Side-chain substitutions in a minibinder against a bacterial GatB/YqeY domain-containing protein

The target was a bacterial GatB/YqeY domain-containing protein, with the sequence: MSLQSKINQDIIEALKAKDEEKLSTLRLLSAAMKNLAIEKGLEKDAELEDADAAKVVKSQIKQLKDAMADFEKAGRDDLASQNKKEIGFLSEYLPEEMGEDELRKIVKQKINEFGEPTAQDFGKVMGAVMKEVGDRADGAMVKRLVQELLAS

The starting design was a 68-residue minibinder: GPGDAPEDIYRLAVREWGLRRRYALKQDRLDEMLRNGPPPEPERDYAAKLLRRIERVQRELDRLRRRQ

Predicted complex (target, then binder):
């Protein structure tokens, strides 16, 4: 079953369960997937490949996280909490993210493989880490840890 | 220059949130109408219009956040 088909099935189940928050979240995801399909020139009923569907899920999560941070800075914890719930629904469609402790070990290992890299080597170290972890790690967390460990 | 950039980002984030909620409500209405036949074209056009507005606000947010 493709990722897009699973999402569409979950929309039906959310409607039957009257789960309005999940339904709203998944409908916006579905709309974004349809827009990407149009942008790519796919036929009306063609499904996105799983890699493209996952990119849309990740983009939606990034948008929600950015807005959540803005809401928290403004003291709007009510809106931030709603975004957190939506992120939870969408995260189920992606592989479980690697925790910070595990990611730190990988970043240290890659740094050691480069010898004694400096901040000027950020791009090389970042590229090597991203090649190993792929979509299992939060890109912002990878960037932060690489910057932190290169500065030490 | 113009107002505080963090305040501009916050205002647009609230606008995006509101547009997303309006889109969700519109989709609920379209689903109710679908049970009685295909929804009228103007109703579908309004939902598409909301989605394009969401996308425009998101692009502006991305632009402002990169400048911070």
């Amino acid at each position: 079953m493709s990722l897009q088909s699973k999402i569409n099935q979950d929309i039906i189940e959310a409607l039957k369960a009257k789960d309005e928050e999940k339904l709203s979240t998944l409908r916006l995801l579905s709309a974004a997937m349809k827009n990407l399909a149009i942008e790519k020139g796919l036929e009306k009923d063609a499904e996105l490949e799983d890699a493209d569907a996952a990119k849309v899920v990740k983009s939606q999560i990034k948008q929600l996280k950015d807005a959540m941070a803005d809401f928290e800075k403004a003291g709007r914890d009510d809106l931030a909490s709603q975004n957190k719930k939506e992120i939870g629904f969408l995260s189920e469609y992606l592989p479980e993210e690697m925790g910070e402790d595990e990611l730190r070990k990988i970043v240290k290992q890659k740094i050691n493989e480069f010898g004694e890299p400096t901040a000027q080597d950020f791009g090389k170290v970042m590229g090597a880490v991203m090649k190993e972890v792929g979509d299992r790690a939060d890109g912002a967390m990878v960037k932060r840890l690489v910057q932190e460990l290169l500065a030490s | 220059g113009p107002g505080d950039a963090p305040e501009d980002i916050y205002r647009l984030a609230v606008r995006e949130w509101g547009l997303r909620r309006r889109y969700a409500l519109k989709q609920d209405r379209l689903d109710e109408m679908l049970r009685n036949g295909p929804p009228p074209e103007p109703e579908r056009d309004y939902a598409a219009k909301l989605l394009r507005r969401i996308e425009r606000v998101q692009r502006e947010l991305d632009r402002l956040r990169r400048r911070q």

All structures and binding effects described here were inferred by computation, not observed in experiments.

The first mutant changed tryptophan 17 to valine and glutamine 27 to methionine, both in the binder's first helix. Trp17 had packed against target Phe71, Leu79 and Gln82, hydrogen bonding to the last, while Gln27 lay against target Arg27. The pair merited a look because it improved predicted binding, and this mutant became the incumbent. Val17 kept only Phe71, Met27 stayed on Arg27, and binder Ala24 eased away from target Ser24. Methionine may have suited the aliphatic stem of the arginine, but the contacts did not explain the gain, and neither substitution could be credited alone.

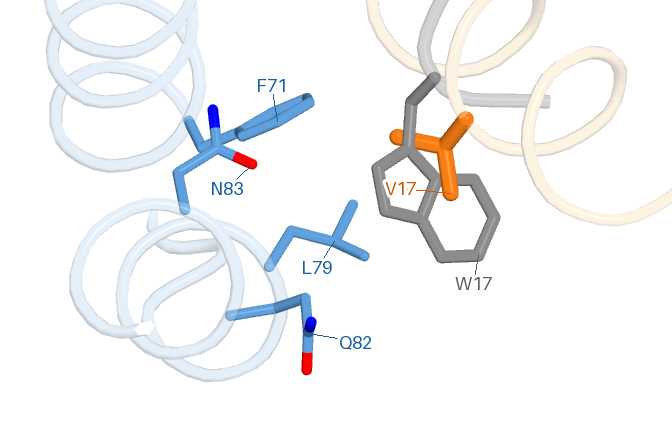
Tryptophan 17 to valine, with the old side chain in gray, the new one in orange, and target Phe71, Leu79, Gln82 and Asn83 in blue. The close-ups each come from a single predicted structure, whose polar contacts are dashed; the description keeps to bonds found in a majority of the models.

Tyrosine 10 to leucine was then paired with arginine 65 to lysine. Tyr10, in the first helix, had contacted target Phe71, Ala74 and Arg76, with a hydrogen bond to Arg76. Arg65, in the second, had rested on target Asp66 and formed salt bridges with it and Asp70. The pair appeared to leave predicted affinity far lower. No reliable binding arrangement emerged, so the loss could not be traced to either site.

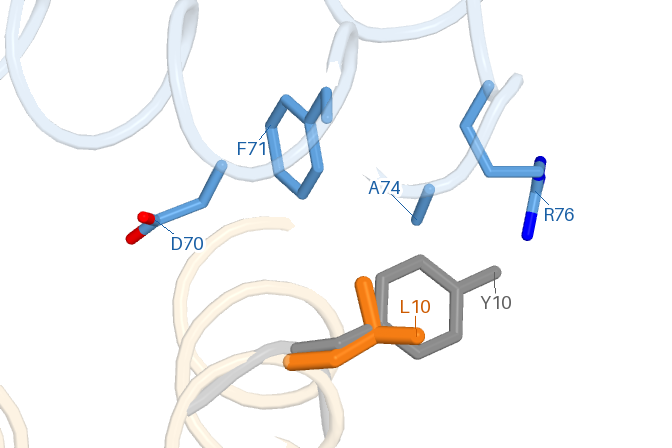
Tyrosine 10 to leucine, near target Asp70, Phe71, Ala74 and Arg76.

Valine 14 to leucine lengthened a first-helix residue that only grazed target Phe71 and Leu79. In the modelled complex this was an affinity-neutral change, and the incumbent stood. Leu14 did pack against Phe71, but several binder residues already touched that ring, and another perhaps added little.

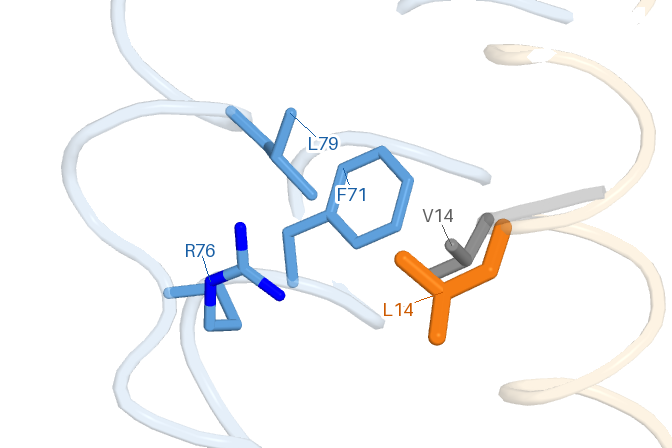
Valine 14 to leucine, near target Phe71, Arg76 and Leu79.

Alanine 24 to glycine came with glutamate 55 to methionine. Ala24, in the first helix, had lightly touched target Ser24 and Arg27, and Glu55, in the second, had hydrogen bonded to target Asn35. The computed effect on binding was negative. Gly24 brushed only Arg27, Met55 lay against target Ala32, and binder Asp31 gained contact with target Leu15. Either the lost hydrogen bond or glycine's tendency to loosen a helix could have been responsible.

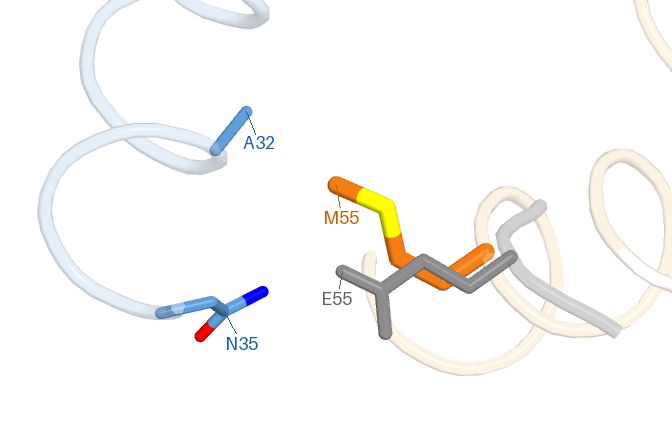
Glutamate 55 to methionine, near target Ala32 and Asn35.

Aspartate 31 to glutamate extended a first-helix side chain that formed a salt bridge with target Arg27. Edited in this way, the binder was expected to bind about as strongly as the incumbent, which was retained. Glu31 kept the bridge and also reached target Leu15, a contact that seemed to be worth little.

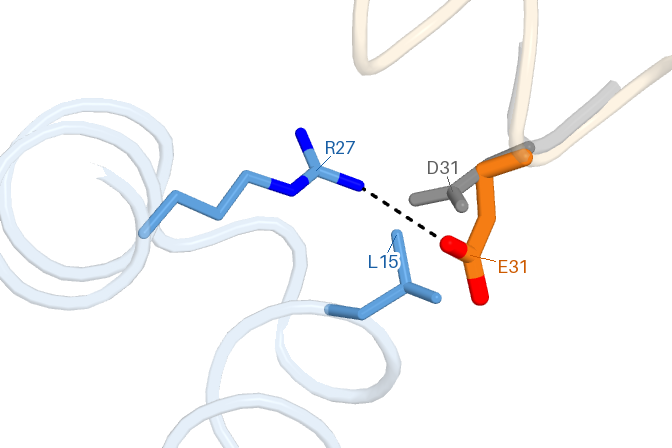
Aspartate 31 to glutamate, near target Leu15 and Arg27.

Another mutant combined aspartate 28 to phenylalanine, glutamate 55 to isoleucine and arginine 65 to isoleucine. Asp28, in the first helix, had paired with target Arg27, Glu55 with target Asn35, and Arg65 with target Asp66 and Asp70. The combination was of interest because it severely impaired predicted binding. It yielded no credible complex, plausibly because hydrophobic side chains could replace none of these salt bridges and hydrogen bonds.

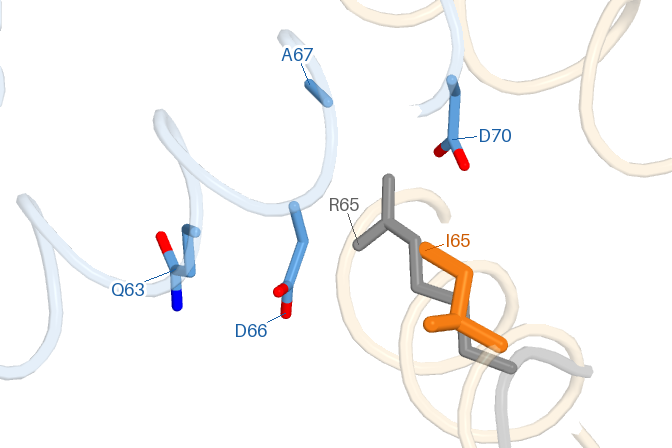
Arginine 65 to isoleucine, overlaid on the earlier design's pose near target Gln63, Asp66, Ala67 and Asp70.

Isoleucine 9 to methionine, arginine 20 to isoleucine and leucine 51 to asparagine were made together. In the first helix, Ile9 had rested on target Asp70, while Arg20 lay against target Leu28 and formed a salt bridge with target Glu86. Leu51, in the second, had touched target Ala31. These substitutions seemed to leave computed affinity much lower. The binder could not be placed with confidence, and the cause remained unresolved.

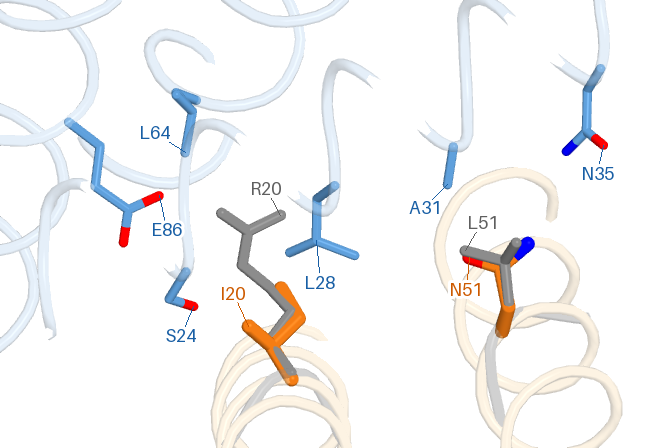
Arginine 20 to isoleucine and leucine 51 to asparagine, overlaid on the earlier design's pose near target Leu28, Ala31, Asn35 and Glu86.

Alanine 24 to methionine enlarged the binder residue that just reached target Ser24 and Arg27. For the modelled complex, this was a strongly affinity-reducing change. Met24 packed against Ser24, which did not itself explain the loss, although a long nonpolar side chain may have been a poor match for these polar neighbours.

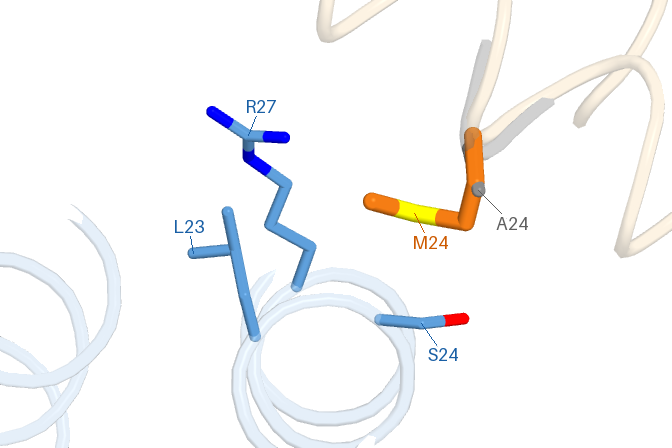
Alanine 24 to methionine, near target Leu23, Ser24 and Arg27.

Leucine 51 to histidine altered the second-helix residue lying on target Ala31. Its predicted effect on binding was positive, and the mutant became the incumbent. His51 preserved the Ala31 contact and added a hydrogen bond to target Asn35. The imidazole ring probably suited a site where a small nonpolar residue adjoined an amide, since it could engage both.

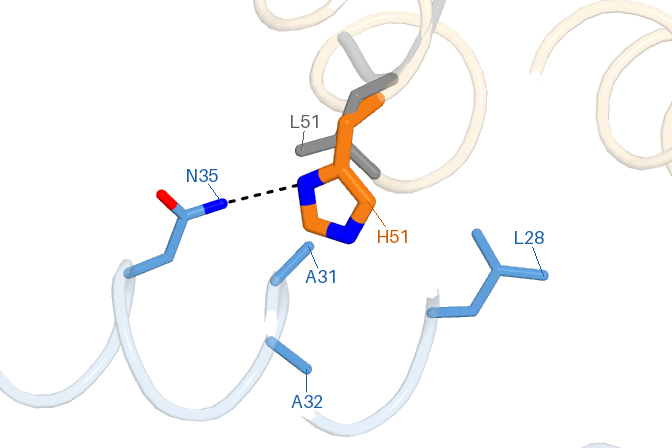
Leucine 51 to histidine, near target Leu28, Ala31, Ala32 and Asn35.

Histidine 51 to leucine was next combined with arginine 65 to lysine, replacing the binder residues that engaged target Ala31 and Asn35, and target Asp66 and Asp70, respectively. So edited, the binder was expected to bind far less strongly, and no dependable pose was found. The mutant differed from the previous incumbent only by Lys65, which implicated that substitution. Arginine's broad guanidinium group may have spanned two carboxylates better than lysine's single amine.

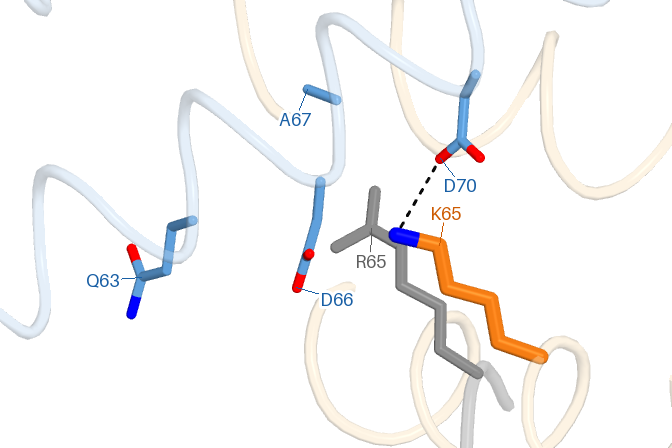
Arginine 65 to lysine, near target Gln63, Asp66, Ala67 and Asp70.

Tyrosine 23 to isoleucine replaced a first-helix ring that lay against target Leu28. This substitution deserved attention because it greatly weakened predicted binding. The complex no longer had a well-defined arrangement, suggesting that a shorter, branched side chain could not cover Leu28 as the flat ring had.

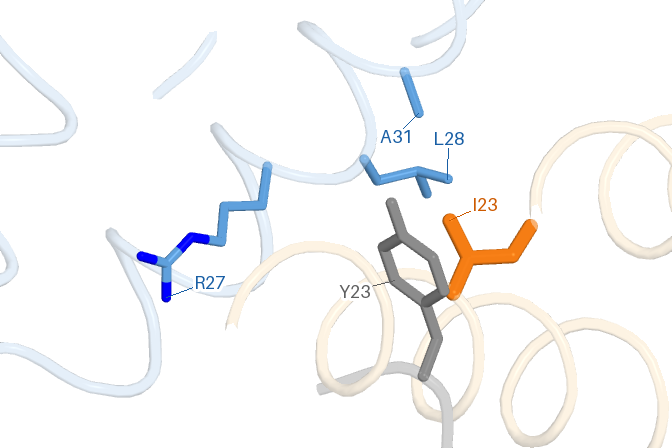
Tyrosine 23 to isoleucine, near target Arg27, Leu28 and Ala31.

Aspartate 31 to tryptophan exchanged one of the binder's salt-bridge partners for target Arg27 for a large aromatic residue. It appeared to leave predicted affinity about where it was, and was not adopted. Trp31 packed against target Leu15 and Arg27. This packing may have offset the lost charge pair, or the pair may have mattered little while binder Asp28 also served Arg27.

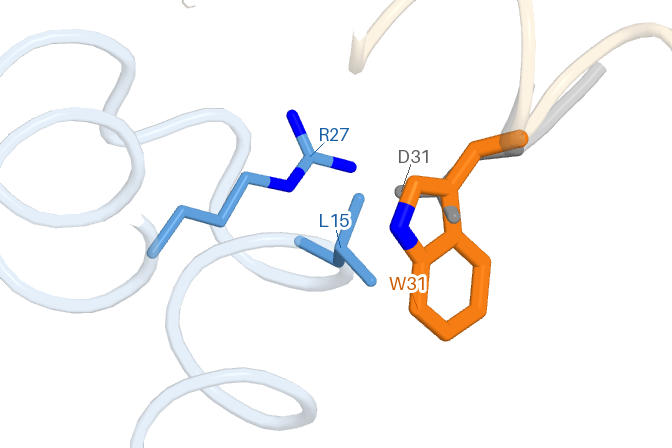
Aspartate 31 to tryptophan, near target Leu15 and Arg27.

Alanine 13 to threonine accompanied tyrosine 23 to arginine. Both lay in the first helix, Ala13 against target Phe71 and Tyr23 against target Leu28. In the computed complex, the pair reduced affinity sharply, and no trustworthy pose remained. Losing the tyrosine ring again was a plausible cause, though threonine could also have crowded Phe71.

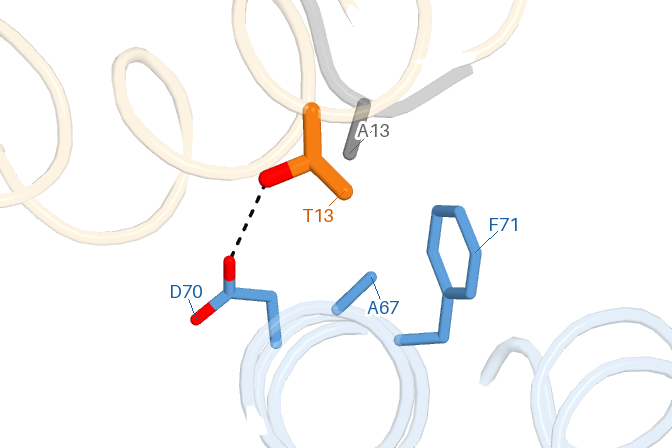
Alanine 13 to threonine, near target Ala67, Asp70 and Phe71.

Tyrosine 10 to valine, alanine 24 to glutamine and aspartate 31 to glutamate formed the next mutant. Tyr10 had contacted target Phe71, Ala74 and Arg76, Ala24 had skimmed target Ser24 and Arg27, and Asp31 had paired with that arginine. The modelled effect on binding was strongly negative. Val10 retained only Phe71, Gln24 lay against target Arg27 and Leu28, Glu31 switched to target Lys34, and binder Tyr23 gained target Ala31. These changes suggested a shifted helix, perhaps because valine was too short, but no substitution was isolated.

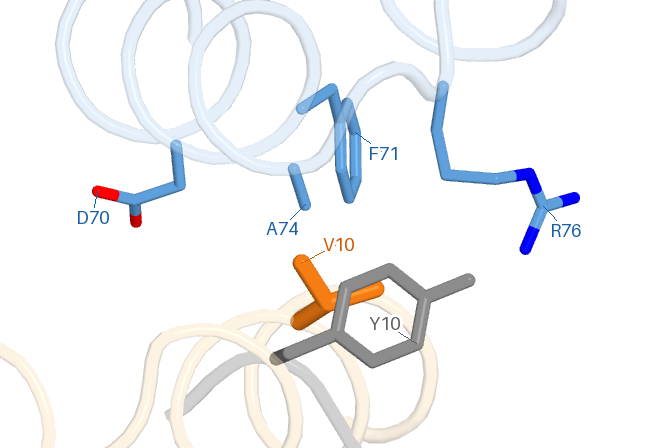
Tyrosine 10 to valine, near target Asp70, Phe71, Ala74 and Arg76.

Tyrosine 10 to leucine was then made alone, replacing the ring that touched target Phe71 and Ala74 and hydrogen bonded to target Arg76. With this substitution the binder was expected to bind about as strongly as before, and the incumbent was kept. Leu10 held Phe71 and Ala74 but lost Arg76. The nonpolar packing therefore seemed to matter more than the hydrogen bond, and Lys65 became the likelier culprit in the earlier pairing.

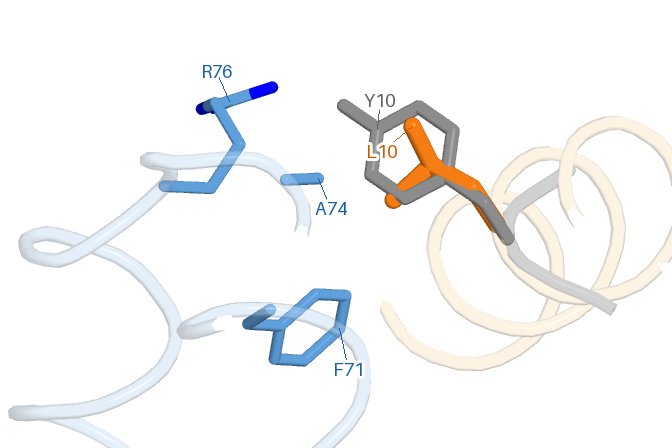
Tyrosine 10 to leucine, near target Phe71, Ala74 and Arg76.

Tyrosine 23 to tryptophan was joined by glutamine 58 to lysine and arginine 65 to proline. Tyr23 had covered target Leu28. In the second helix, Gln58 had packed against and hydrogen bonded to target Gln63, and Arg65 had bridged target Asp66 and Asp70. The mutant was notable because it heavily impaired predicted binding. No convincing complex was obtained. Proline removed a charge and probably distorted the helix, although the other substitutions may have contributed.

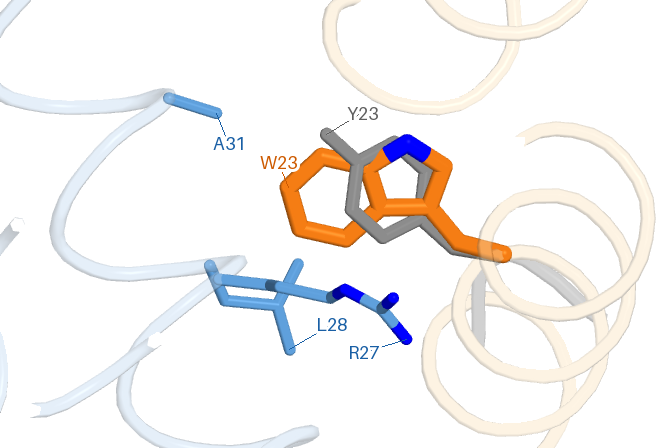
Tyrosine 23 to tryptophan, overlaid on the earlier design's pose near target Arg27, Leu28 and Ala31.

Proline 6 to glutamate, valine 14 to leucine and arginine 20 to lysine all fell in the first helix. Pro6 had made no lasting contact, Val14 had grazed target Phe71 and Leu79, and Arg20 had engaged target Leu28 and Glu86. Together they appeared to leave predicted affinity higher, and the mutant became the incumbent. Glu6 likewise had no stable partner, Leu14 packed against Phe71, and Lys20 kept Leu28 but lost the salt bridge. The contacts offered no clear explanation, particularly as Leu14 alone had been neutral in an earlier incumbent.

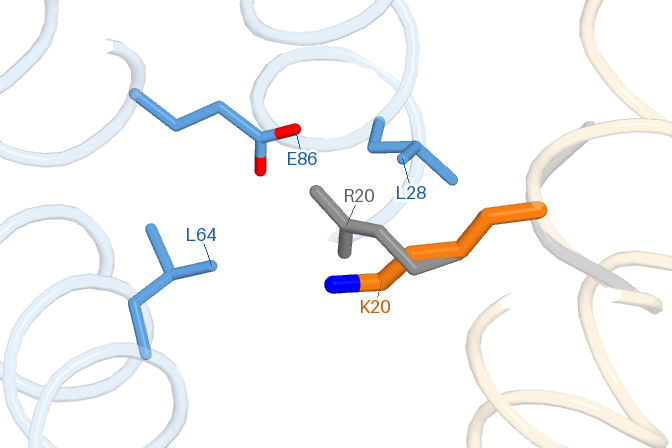
Arginine 20 to lysine, near target Leu28, Leu64 and Glu86.

Alanine 24 to glutamine was then made singly, at the binder position lightly touching target Ser24 and Arg27. In the modelled complex it was roughly affinity-neutral and was not carried forward. Gln24 packed against Ser24 and hydrogen bonded to its side chain, its backbone and Arg27, while binder Leu14 lost its packing on target Phe71. Gains and losses may have cancelled. Size alone thus seemed unlikely to explain the earlier methionine result, though the background had changed.

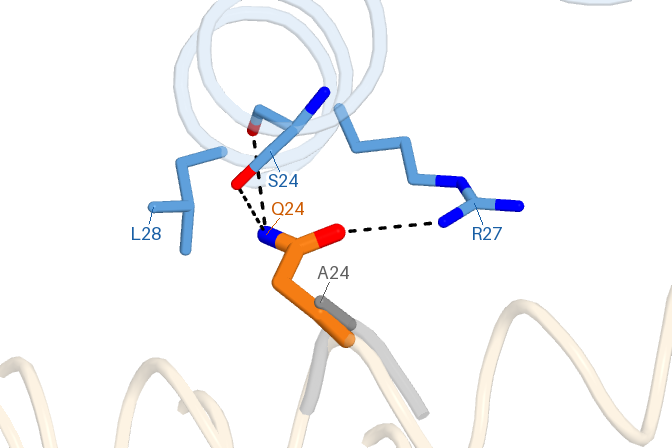
Alanine 24 to glutamine, near target Ser24, Arg27 and Leu28.

Alanine 13 to asparagine, valine 17 to glutamine and arginine 65 to lysine were combined. Ala13 and Val17 had both rested on target Phe71, and Arg65 had bridged target Asp66 and Asp70. The computed effect on binding was negative. Asn13 and Gln17 still touched Phe71 and hydrogen bonded to target Asp70 and Asn83, respectively, with Asn13 also reaching target Ala67. Lys65 hydrogen bonded to the Asp66 backbone but kept a salt bridge only with Asp70. Binder Glu6 and Lys20 gained bridges to target Lys73 and Glu86. These additions perhaps failed to repay the cost of placing amides against Phe71 and weakening the hold on Asp66.

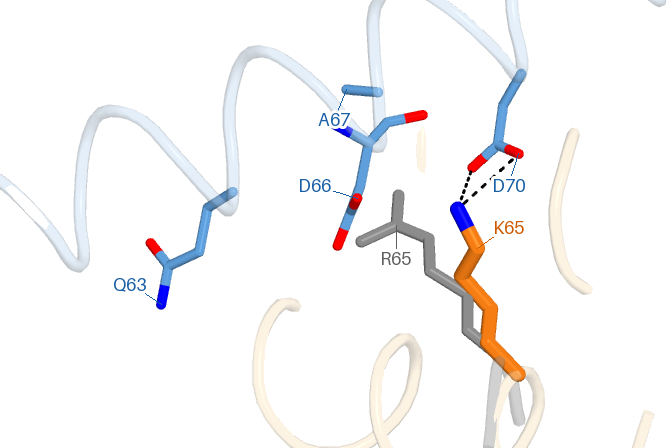
Arginine 65 to lysine, near target Gln63, Asp66, Ala67 and Asp70.

The best design overall carried proline 6 to glutamate, valine 14 to leucine, tryptophan 17 to valine, arginine 20 to lysine, glutamine 27 to methionine and leucine 51 to histidine. It was predicted to bind far better than the starting design, through a confidently modelled interface.

Its sequence was: GPGDAEEDIYRLALREVGLKRRYALKMDRLDEMLRNGPPPEPERDYAAKLHRRIERVQRELDRLRRRQ

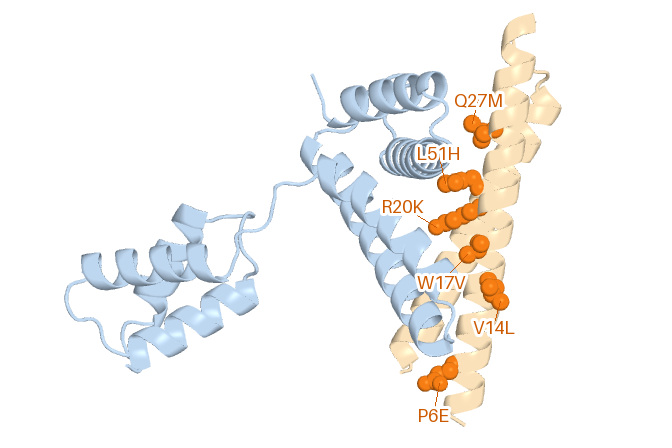
The whole final complex, with the target in pale blue, the binder in pale orange and the side chains that differ from the start as orange spheres.

Taken together, the predictions favoured a largely nonpolar surface around target Phe71, supplied by binder Tyr10, Ala13, Leu14 and Val17, with leucine also acceptable at position 10. Over target Leu28 they favoured Tyr23, flanked by Lys20. Every mutant lacking that tyrosine fared much worse, although only isoleucine was tested alone. Target Arg27 was met by binder Met27 and Asp28, while position 31 accepted aspartate, glutamate or tryptophan.

On the binder's second helix, the predictions favoured side chains able to hydrogen bond: His51 and Glu55 for target Asn35, and Gln58 for target Gln63, with only the histidine's benefit shown in isolation. Target Asp66 and Asp70 appeared to need Arg65, since every mutant that replaced it lost predicted affinity, even with the charge preserved. The calculations argued against removing Tyr23 or Arg65, against methionine at position 24 and, less directly, against polar replacements at positions 13 and 17. Extra contacts alone were a poor guide, as they often left predicted binding unchanged or accompanied a loss.